Researcher: A phenylalanine sits on a target strand, just past a proline-glycine loop. The target is a pyridoxamine 5'-phosphate oxidase family protein from Candidatus Saccharibacteria.

Its sequence is: MNNFNSVRVGCLATTNADGSPRATPLHFALTDTQLVWLSSETAVHSQNISRDPRVSFTMWKSPTIALRIDGTARVASGDEARALTRAFREKLGNSPKLPGAFVYAVDRVK

The starting 66-residue minibinder is: MKFTKKEIVQLLFKLMYADSDEEGRRVLNILKDAGVTREDAKEAIRKVRPDISPEKFVKQALGLDN

In silico complex, binder last:
Amino acid sequence: MNNFNSVRVGCLATTNADGSPRATPLHFALTDTQLVWLSSETAVHSQNISRDPRVSFTMWKSPTIALRIDGTARVASGDEARALTRAFREKLGNSPKLPGAFVYAVDRVK
Amino acid sequence: MKFTKKEIVQLLFKLMYADSDEEGRRVLNILKDAGVTREDAKEAIRKVRPDISPEKFVKQALGLDN
């Protein structure tokens, strides 16, 4: 069974305004049902998502042991946002980012 | 009335970074009992942290409004 608990950074693909691709390395966490990361809303990948929420996210241990999650990214809210923020902080340590970062989620429906 | 705008923002951040569901509920109840509305929260963000979108952050912290 492949688990990615030890993988801290993956690559987020978003679409620029002109349609060209953008690849952004990000720290991330996985829950059973969701991919999560925290970013400012002014980051280029965050602005891309605001315009076009379709994303792909790749994480890997080796060239042959990898996972790709495709979907739409959204800012989580309420109880969900708090739970995802805790999951992110628990995986990535006690390095809280500046207050005011946004919690992005991609649902892992299958 | 009982909280300054700065204190409202601090409570919103406590809510977002709560260490447990219990802590989050406690902060939500504090805001509710003080009568802090979503508009109060947005205005507090607007004044104290103008670098943050009030509408998006309040939606994130307090949940979707129907």
């Amino acid at each position: 069974m492949n688990n990615f608990n030890s993988v801290r950074v993956g690559c987020l693909a978003t679409t620029n305004a002109d349609g060209s691709p953008r690849a952004t390395p990000l720290h991330f966490a996985l829950t059973d049902t969701q991919l999560v990361w925290l970013s400012s809303e002014t980051a280029v990948h965050s602005q891309n998502i605001s315009r076009d929420p379709r994303v792909s996210f790749t994480m890997w241990k080796s060239p042959t042991i990898a996972l790709r999650i495709d979907g739409t990214a959204r800012v989580a809210s309420g109880d969900e946002a708090r739970a995802l923020t805790r999951a992110f902080r628990e995986k990535l340590g006690n390095s809280p980012k500046l207050p005011g970062a946004f919690v992005y989620a991609v649902d892992r429906v299958k | 009335m009982k909280f300054t705008k700065k204190e409202i923002v601090q409570l919103l951040f406590k809510l977002m970074y709560a260490d447990s569901d219990e802590e989050g509920r406690r902060v939500l109840n504090i805001l509710k009992d003080a009568g802090v509305t979503r508009e109060d929260a947005k205005e507090a963000i607007r004044k104290v942290r103008p670098d943050i979108s009030p509408e998006k952050f309040v939606k994130q912290a307090l949940g979707l409004d129907n």

Modeller: That is the target's Phe102. Every structure and outcome here is predicted, not measured.

Researcher: In the binder's fourth helix, Ala61 makes a backbone hydrogen bond to target Arg82. Does A61L bind less well?

Modeller: Yes, less well by prediction, with no reliable pose. Leucine keeps the same backbone, so its bulk may be the problem.

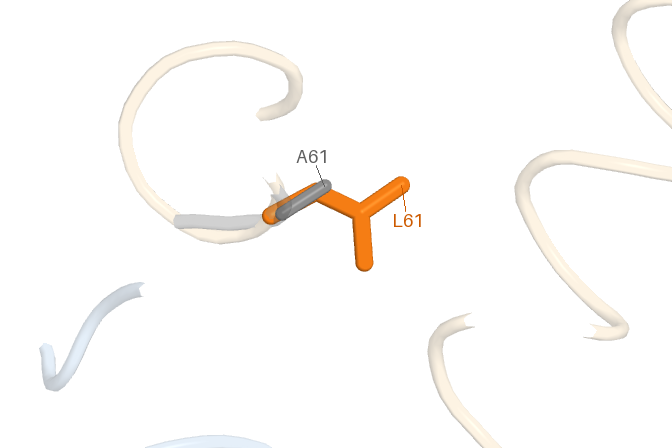
A61L, with no target residue near enough to draw; close-ups show old side chains gray, new ones orange and target residues blue. Only one of the repeated predictions is pictured each time, with dashes for its possible hydrogen bonds; the text counts only contacts that most of the models share.

Researcher: Binder loop residue Gly63 grazes target Ser77 and Gly78. What happens with G63Q?

Modeller: Predicted binding deteriorates sharply, and the placement becomes uncertain. This loop may need glycine's flexibility or small size.

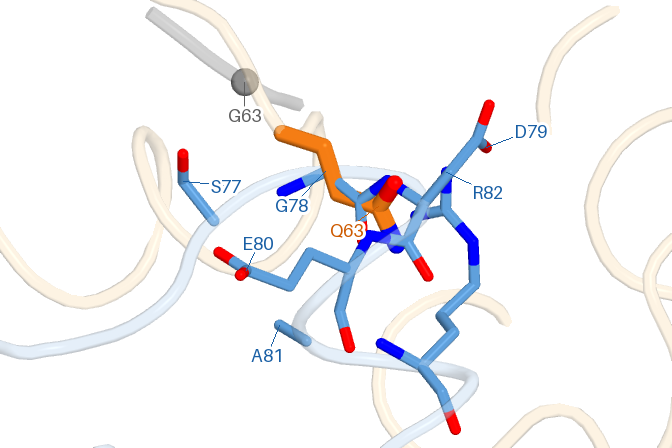
G63Q overlaid on the earlier pose, beside target Ser77 through Arg82.

Researcher: Met16, in the binder's first helix, rests against target Ala81. Does M16Q make it stickier?

Modeller: Yes, much stickier in the model, and it becomes the baseline. Gln16 hydrogen-bonds to the target backbone at Gly100 and Ala101, while binder Tyr17 gains packing against Arg89. The amide probably satisfies backbone groups that methionine cannot.

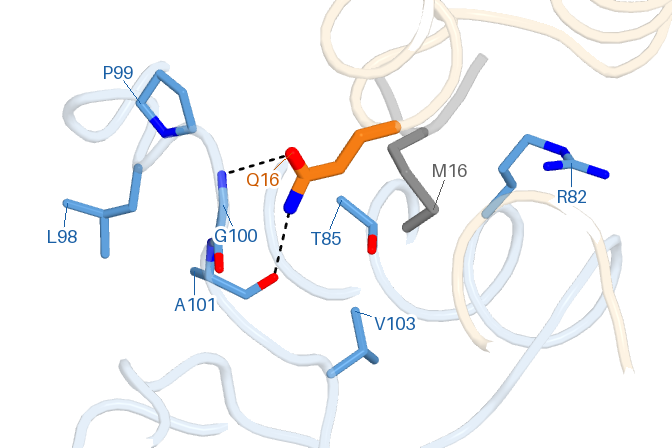
M16Q with target Arg82, Thr85, Gly100 and Ala101.

Researcher: Binder loop residue Ser53 has a backbone hydrogen bond to target Glu41. How does S53Y affect the bound state?

Modeller: The modelled complex is strongly destabilised and has no dependable pose. A large ring may not fit this loop.

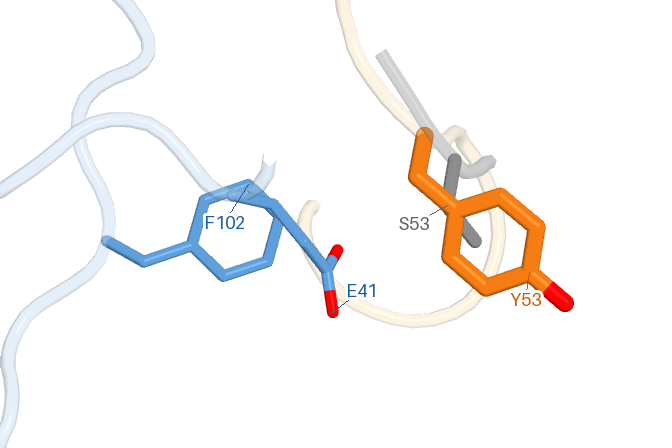
S53Y with target Glu41 and Phe102.

Researcher: Leu28, in the binder's second helix, only brushes target Arg82. Does binding drop with L28Q?

Modeller: Yes, predicted binding drops steeply. Gln28 still brushes Arg82, but binder Gln16 loses its bond to Gly100, and Tyr17 its packing on target Lys97. Leucine may support the fold that positions them.

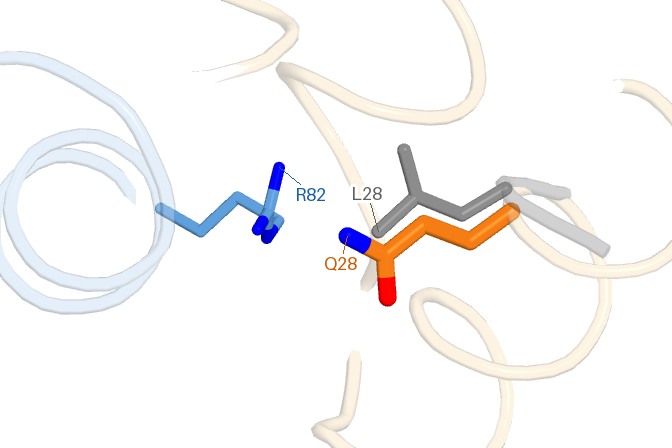
L28Q beside target Arg82.

Researcher: In a binder loop, Arg49 hydrogen-bonds to the backbone of target Pro99, and Ile52 lies against Gly100 and Phe102. Which way does affinity move with R49Y/I52L?

Modeller: Far downward in the prediction, without a trustworthy pose. Losing arginine's bond or isoleucine's shape could each be responsible.

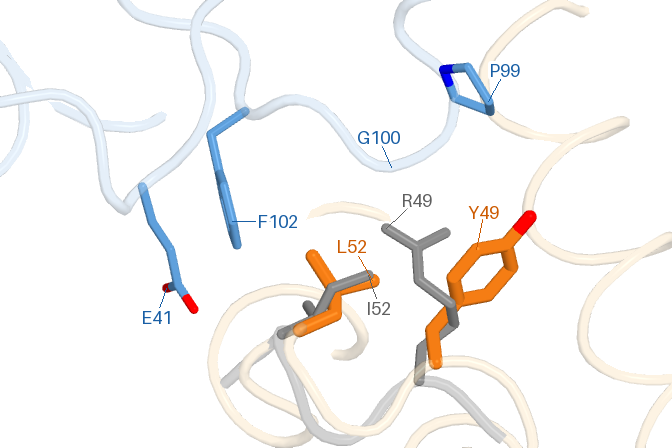
R49Y/I52L with target Glu41, Pro99, Gly100 and Phe102.

Researcher: Gln60, in the binder's fourth helix, contacts target Val75 and Phe102, hydrogen-bonds to the Ala101 and Val103 backbone, and pairs backbones with Gly78. Does Q60Y bind less well?

Modeller: Yes, far less well as computed, and no clear pose emerges. Tyrosine probably cannot reproduce the amide's bonds in that space.

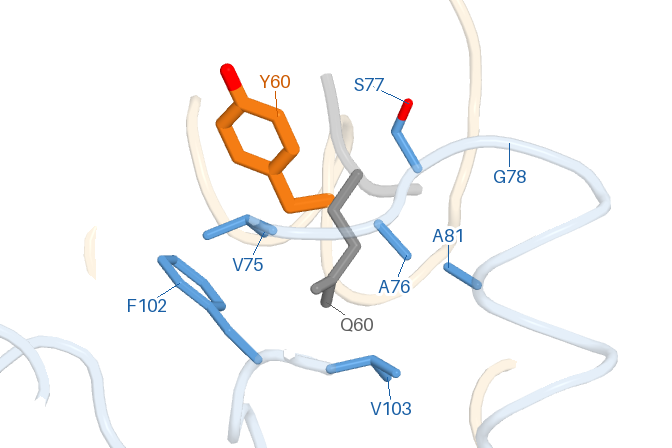
Q60Y with target Val75, Gly78, Phe102 and Val103.

Researcher: Val27, in the binder's second helix, has no steady target contact. What happens with V27I?

Modeller: Predicted binding improves, making this the baseline. Ile27 has no steady contact either, so the interface offers no explanation. An extra methyl group might improve the binder's internal packing.

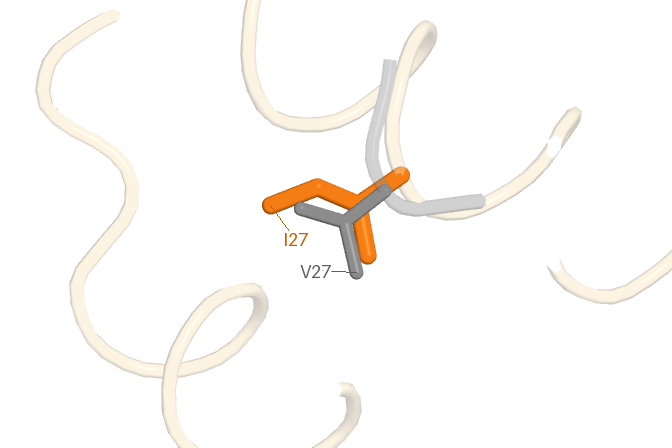
V27I, with no target residue close enough to draw.

Researcher: Lys56, in the binder's fourth helix, lies against target Phe102. Is K56Y stickier?

Modeller: No, it is predicted to be much less sticky, with an unsettled pose. Lysine may suit this spot because its flexible chain can cover the ring while its charge complements nearby target Glu41.

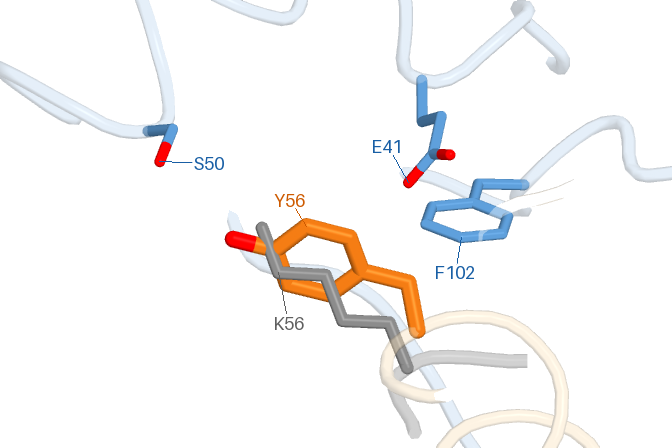
K56Y with target Glu41, Ser50 and Phe102.

Researcher: Binder Tyr17 contacts target Thr85, Arg89, Lys97 and Leu98, and hydrogen-bonds to Leu98's backbone. Nearby loop residue Asp19 skims Arg86 and Arg89. How does Y17M/D19Q affect the bound state?

Modeller: Its computed stability is about the same, so the baseline stays. Met17 touches Arg89, Leu98 and Pro99, with a backbone hydrogen bond to Arg89, and Gln19 skims Arg86. Binder Gln16 gains packing on Leu98, while Arg49 loses its bond to Pro99. Gains and losses may cancel.

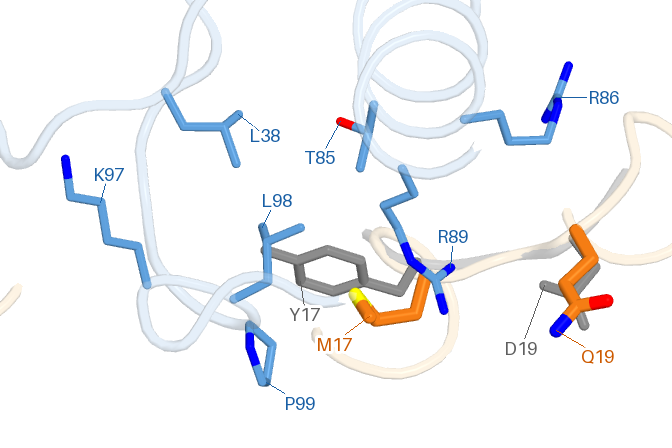
Y17M/D19Q with target Thr85, Arg86, Arg89, Leu98 and Pro99.

Researcher: Binder loop residue Phe3 has no steady target contact, while Phe57, in the fourth helix, rests on target Gly100 and Phe102. Does binding drop with F3Y/F57Y?

Modeller: No, it climbs in the prediction, and both replacements join the baseline. Tyr3 still lacks steady contact, Tyr57 keeps the same partners, and binder Gln60 gains packing on Val103. Either added hydroxyl could be responsible.

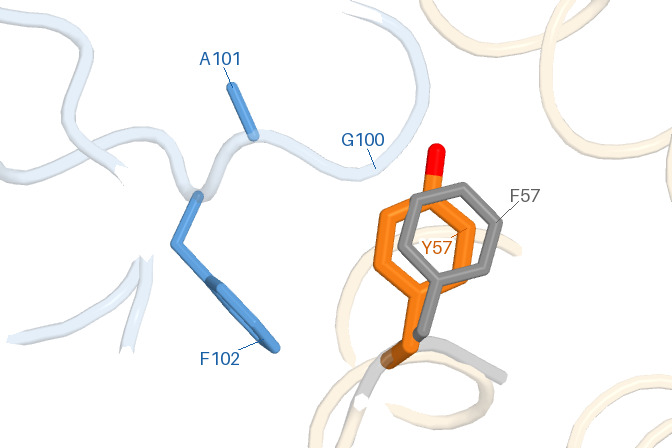
F57Y with target Gly100, Ala101 and Phe102.

Researcher: Binder Tyr57 covers target Gly100 and Phe102, and Gly63 still grazes Ser77 and Gly78. Where does affinity go with Y57F/G63F?

Modeller: Steeply downward, as modelled, with no convincing pose. Given G63Q, losing glycine is a plausible cause, though the missing hydroxyl may contribute.

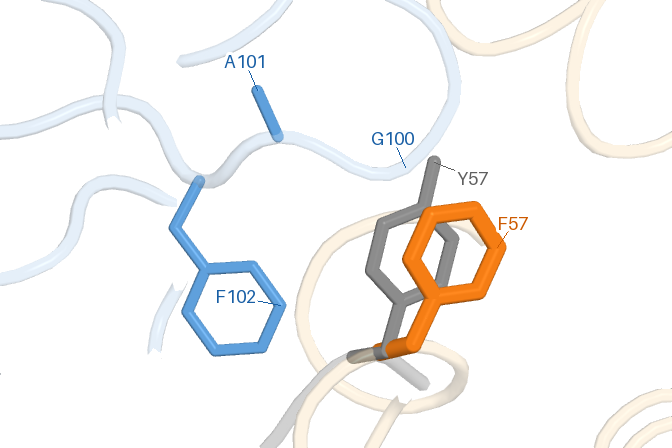
Y57F with target Gly100, Ala101 and Phe102.

Researcher: Y57T/Q60V replaces that same ring and the binder glutamine bonded to the target's Ala101 and Val103 backbone. Does it bind less well?

Modeller: Yes, predicted binding is far weaker and the position unresolved. Short, branched side chains probably cannot reach the same partners, though the two effects cannot be separated.

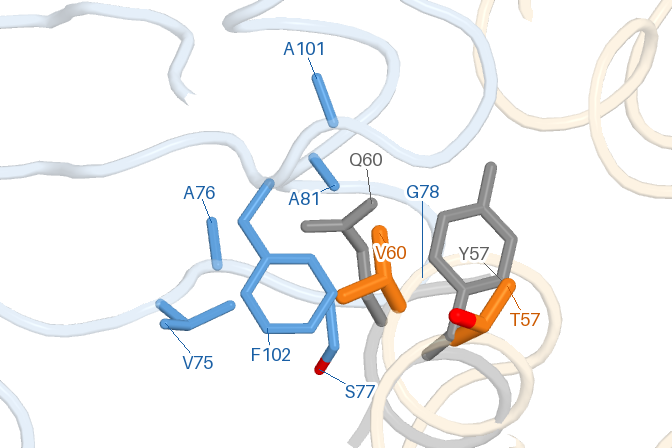
Y57T/Q60V with target Val75, Gly78, Ala101 and Phe102.

Researcher: Phe13, in the binder's first helix, sits on target Pro99 and Gly100, with Tyr57 also on Gly100. What happens with F13V/Y57K?

Modeller: Computed binding deteriorates greatly, leaving no reliable placement. Flat rings can lie close against proline and glycine, and removing both probably sacrifices that fit.

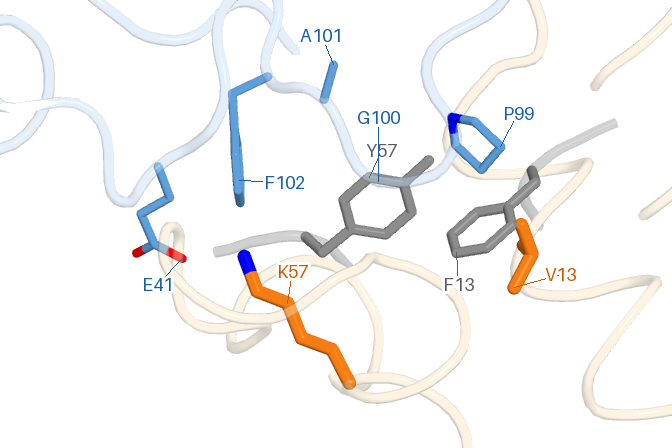
F13V/Y57K overlaid on the earlier pose, with target Pro99, Gly100 and Phe102.

Researcher: Binder Gln16 now bonds to the backbone of target Ala101, and Tyr57 rests on Gly100 and Phe102. Is Q16M/Y57F stickier?

Modeller: No, far less sticky by prediction. Met16 returns to target Ala81 without the hydrogen bond, while Phe57 keeps the ring's contacts. The earlier M16Q result points to the lost amide, without clearing Y57F.

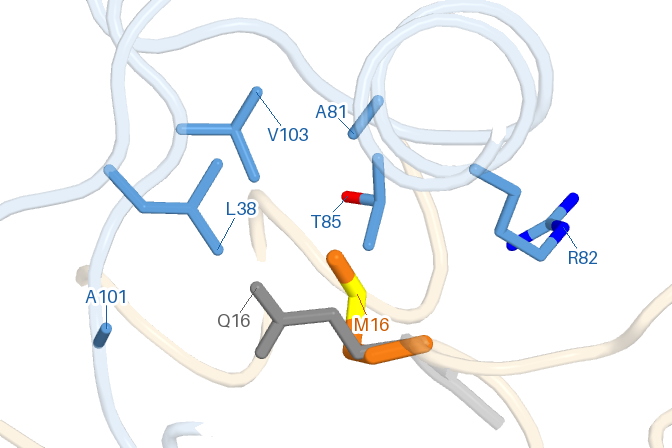
Q16M with target Ala81, Thr85, Ala101 and Val103.

Researcher: How does Q16M/Y57T, changing those same Ala101 and Gly100/Phe102 contacts, affect the bound state?

Modeller: It is heavily destabilised in the model. Unlike the phenylalanine version, it has no credible pose, suggesting that a ring at binder position 57 helps seat the complex.

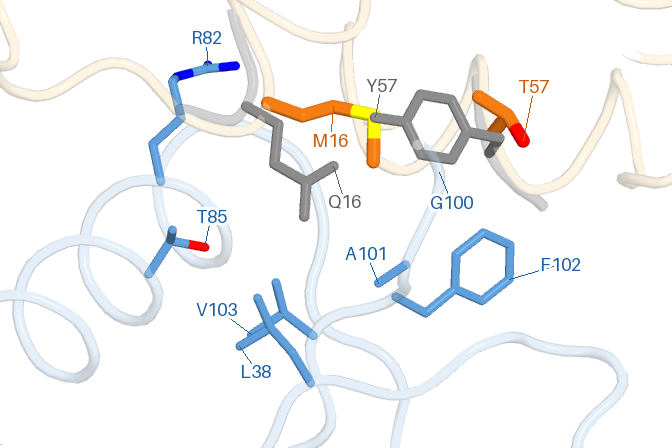
Q16M/Y57T with target Gly100, Ala101 and Phe102.

Researcher: Which design comes out best?

Modeller: The one carrying F3Y/M16Q/V27I/F57Y, predicted to bind far better than the start, with a confidently modelled interface.

Its sequence is: MKYTKKEIVQLLFKLQYADSDEEGRRILNILKDAGVTREDAKEAIRKVRPDISPEKYVKQALGLDN

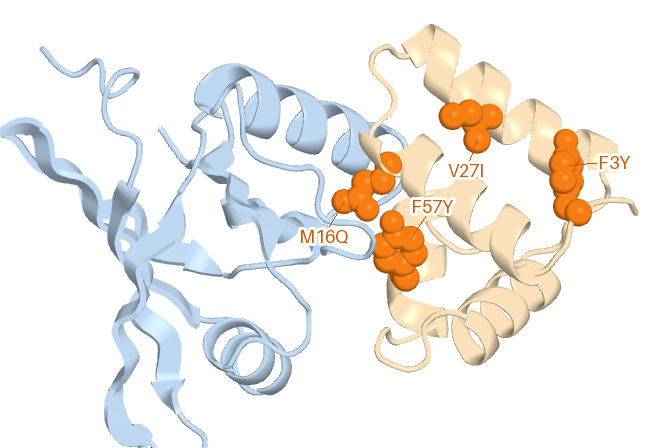
The final complex, target pale blue and binder pale orange, with changed side chains as orange spheres.

Researcher: What does this target want from a binder?

Modeller: The predictions favor glutamines at binder positions 16 and 60, bonding to the target backbone at Ala101 and Val103. Position 16 has the clearest support, since its replacement alone brings a large predicted gain. They also favor close packing over target Pro99, Gly100 and Phe102, supplied by Phe13, Ile52 and Tyr57, although these are only changed in combinations.

Around that centre, binder Lys56 and Asp21 form salt bridges with target Glu41 and Arg86, Arg49 bonds to Pro99's backbone, and Leu15 rests on Arg82. Tyr17 spans target Thr85, Arg89 and Leu98, though methionine is tolerated alongside D19Q. Behind the interface, hydrophobic Ile27 and Leu28 are preferred.

The predictions argue against enlarging Ser53, Ala61 or Gly63, putting tyrosine at 56 or 60, or giving up the glutamines and the rings that meet the target's loop.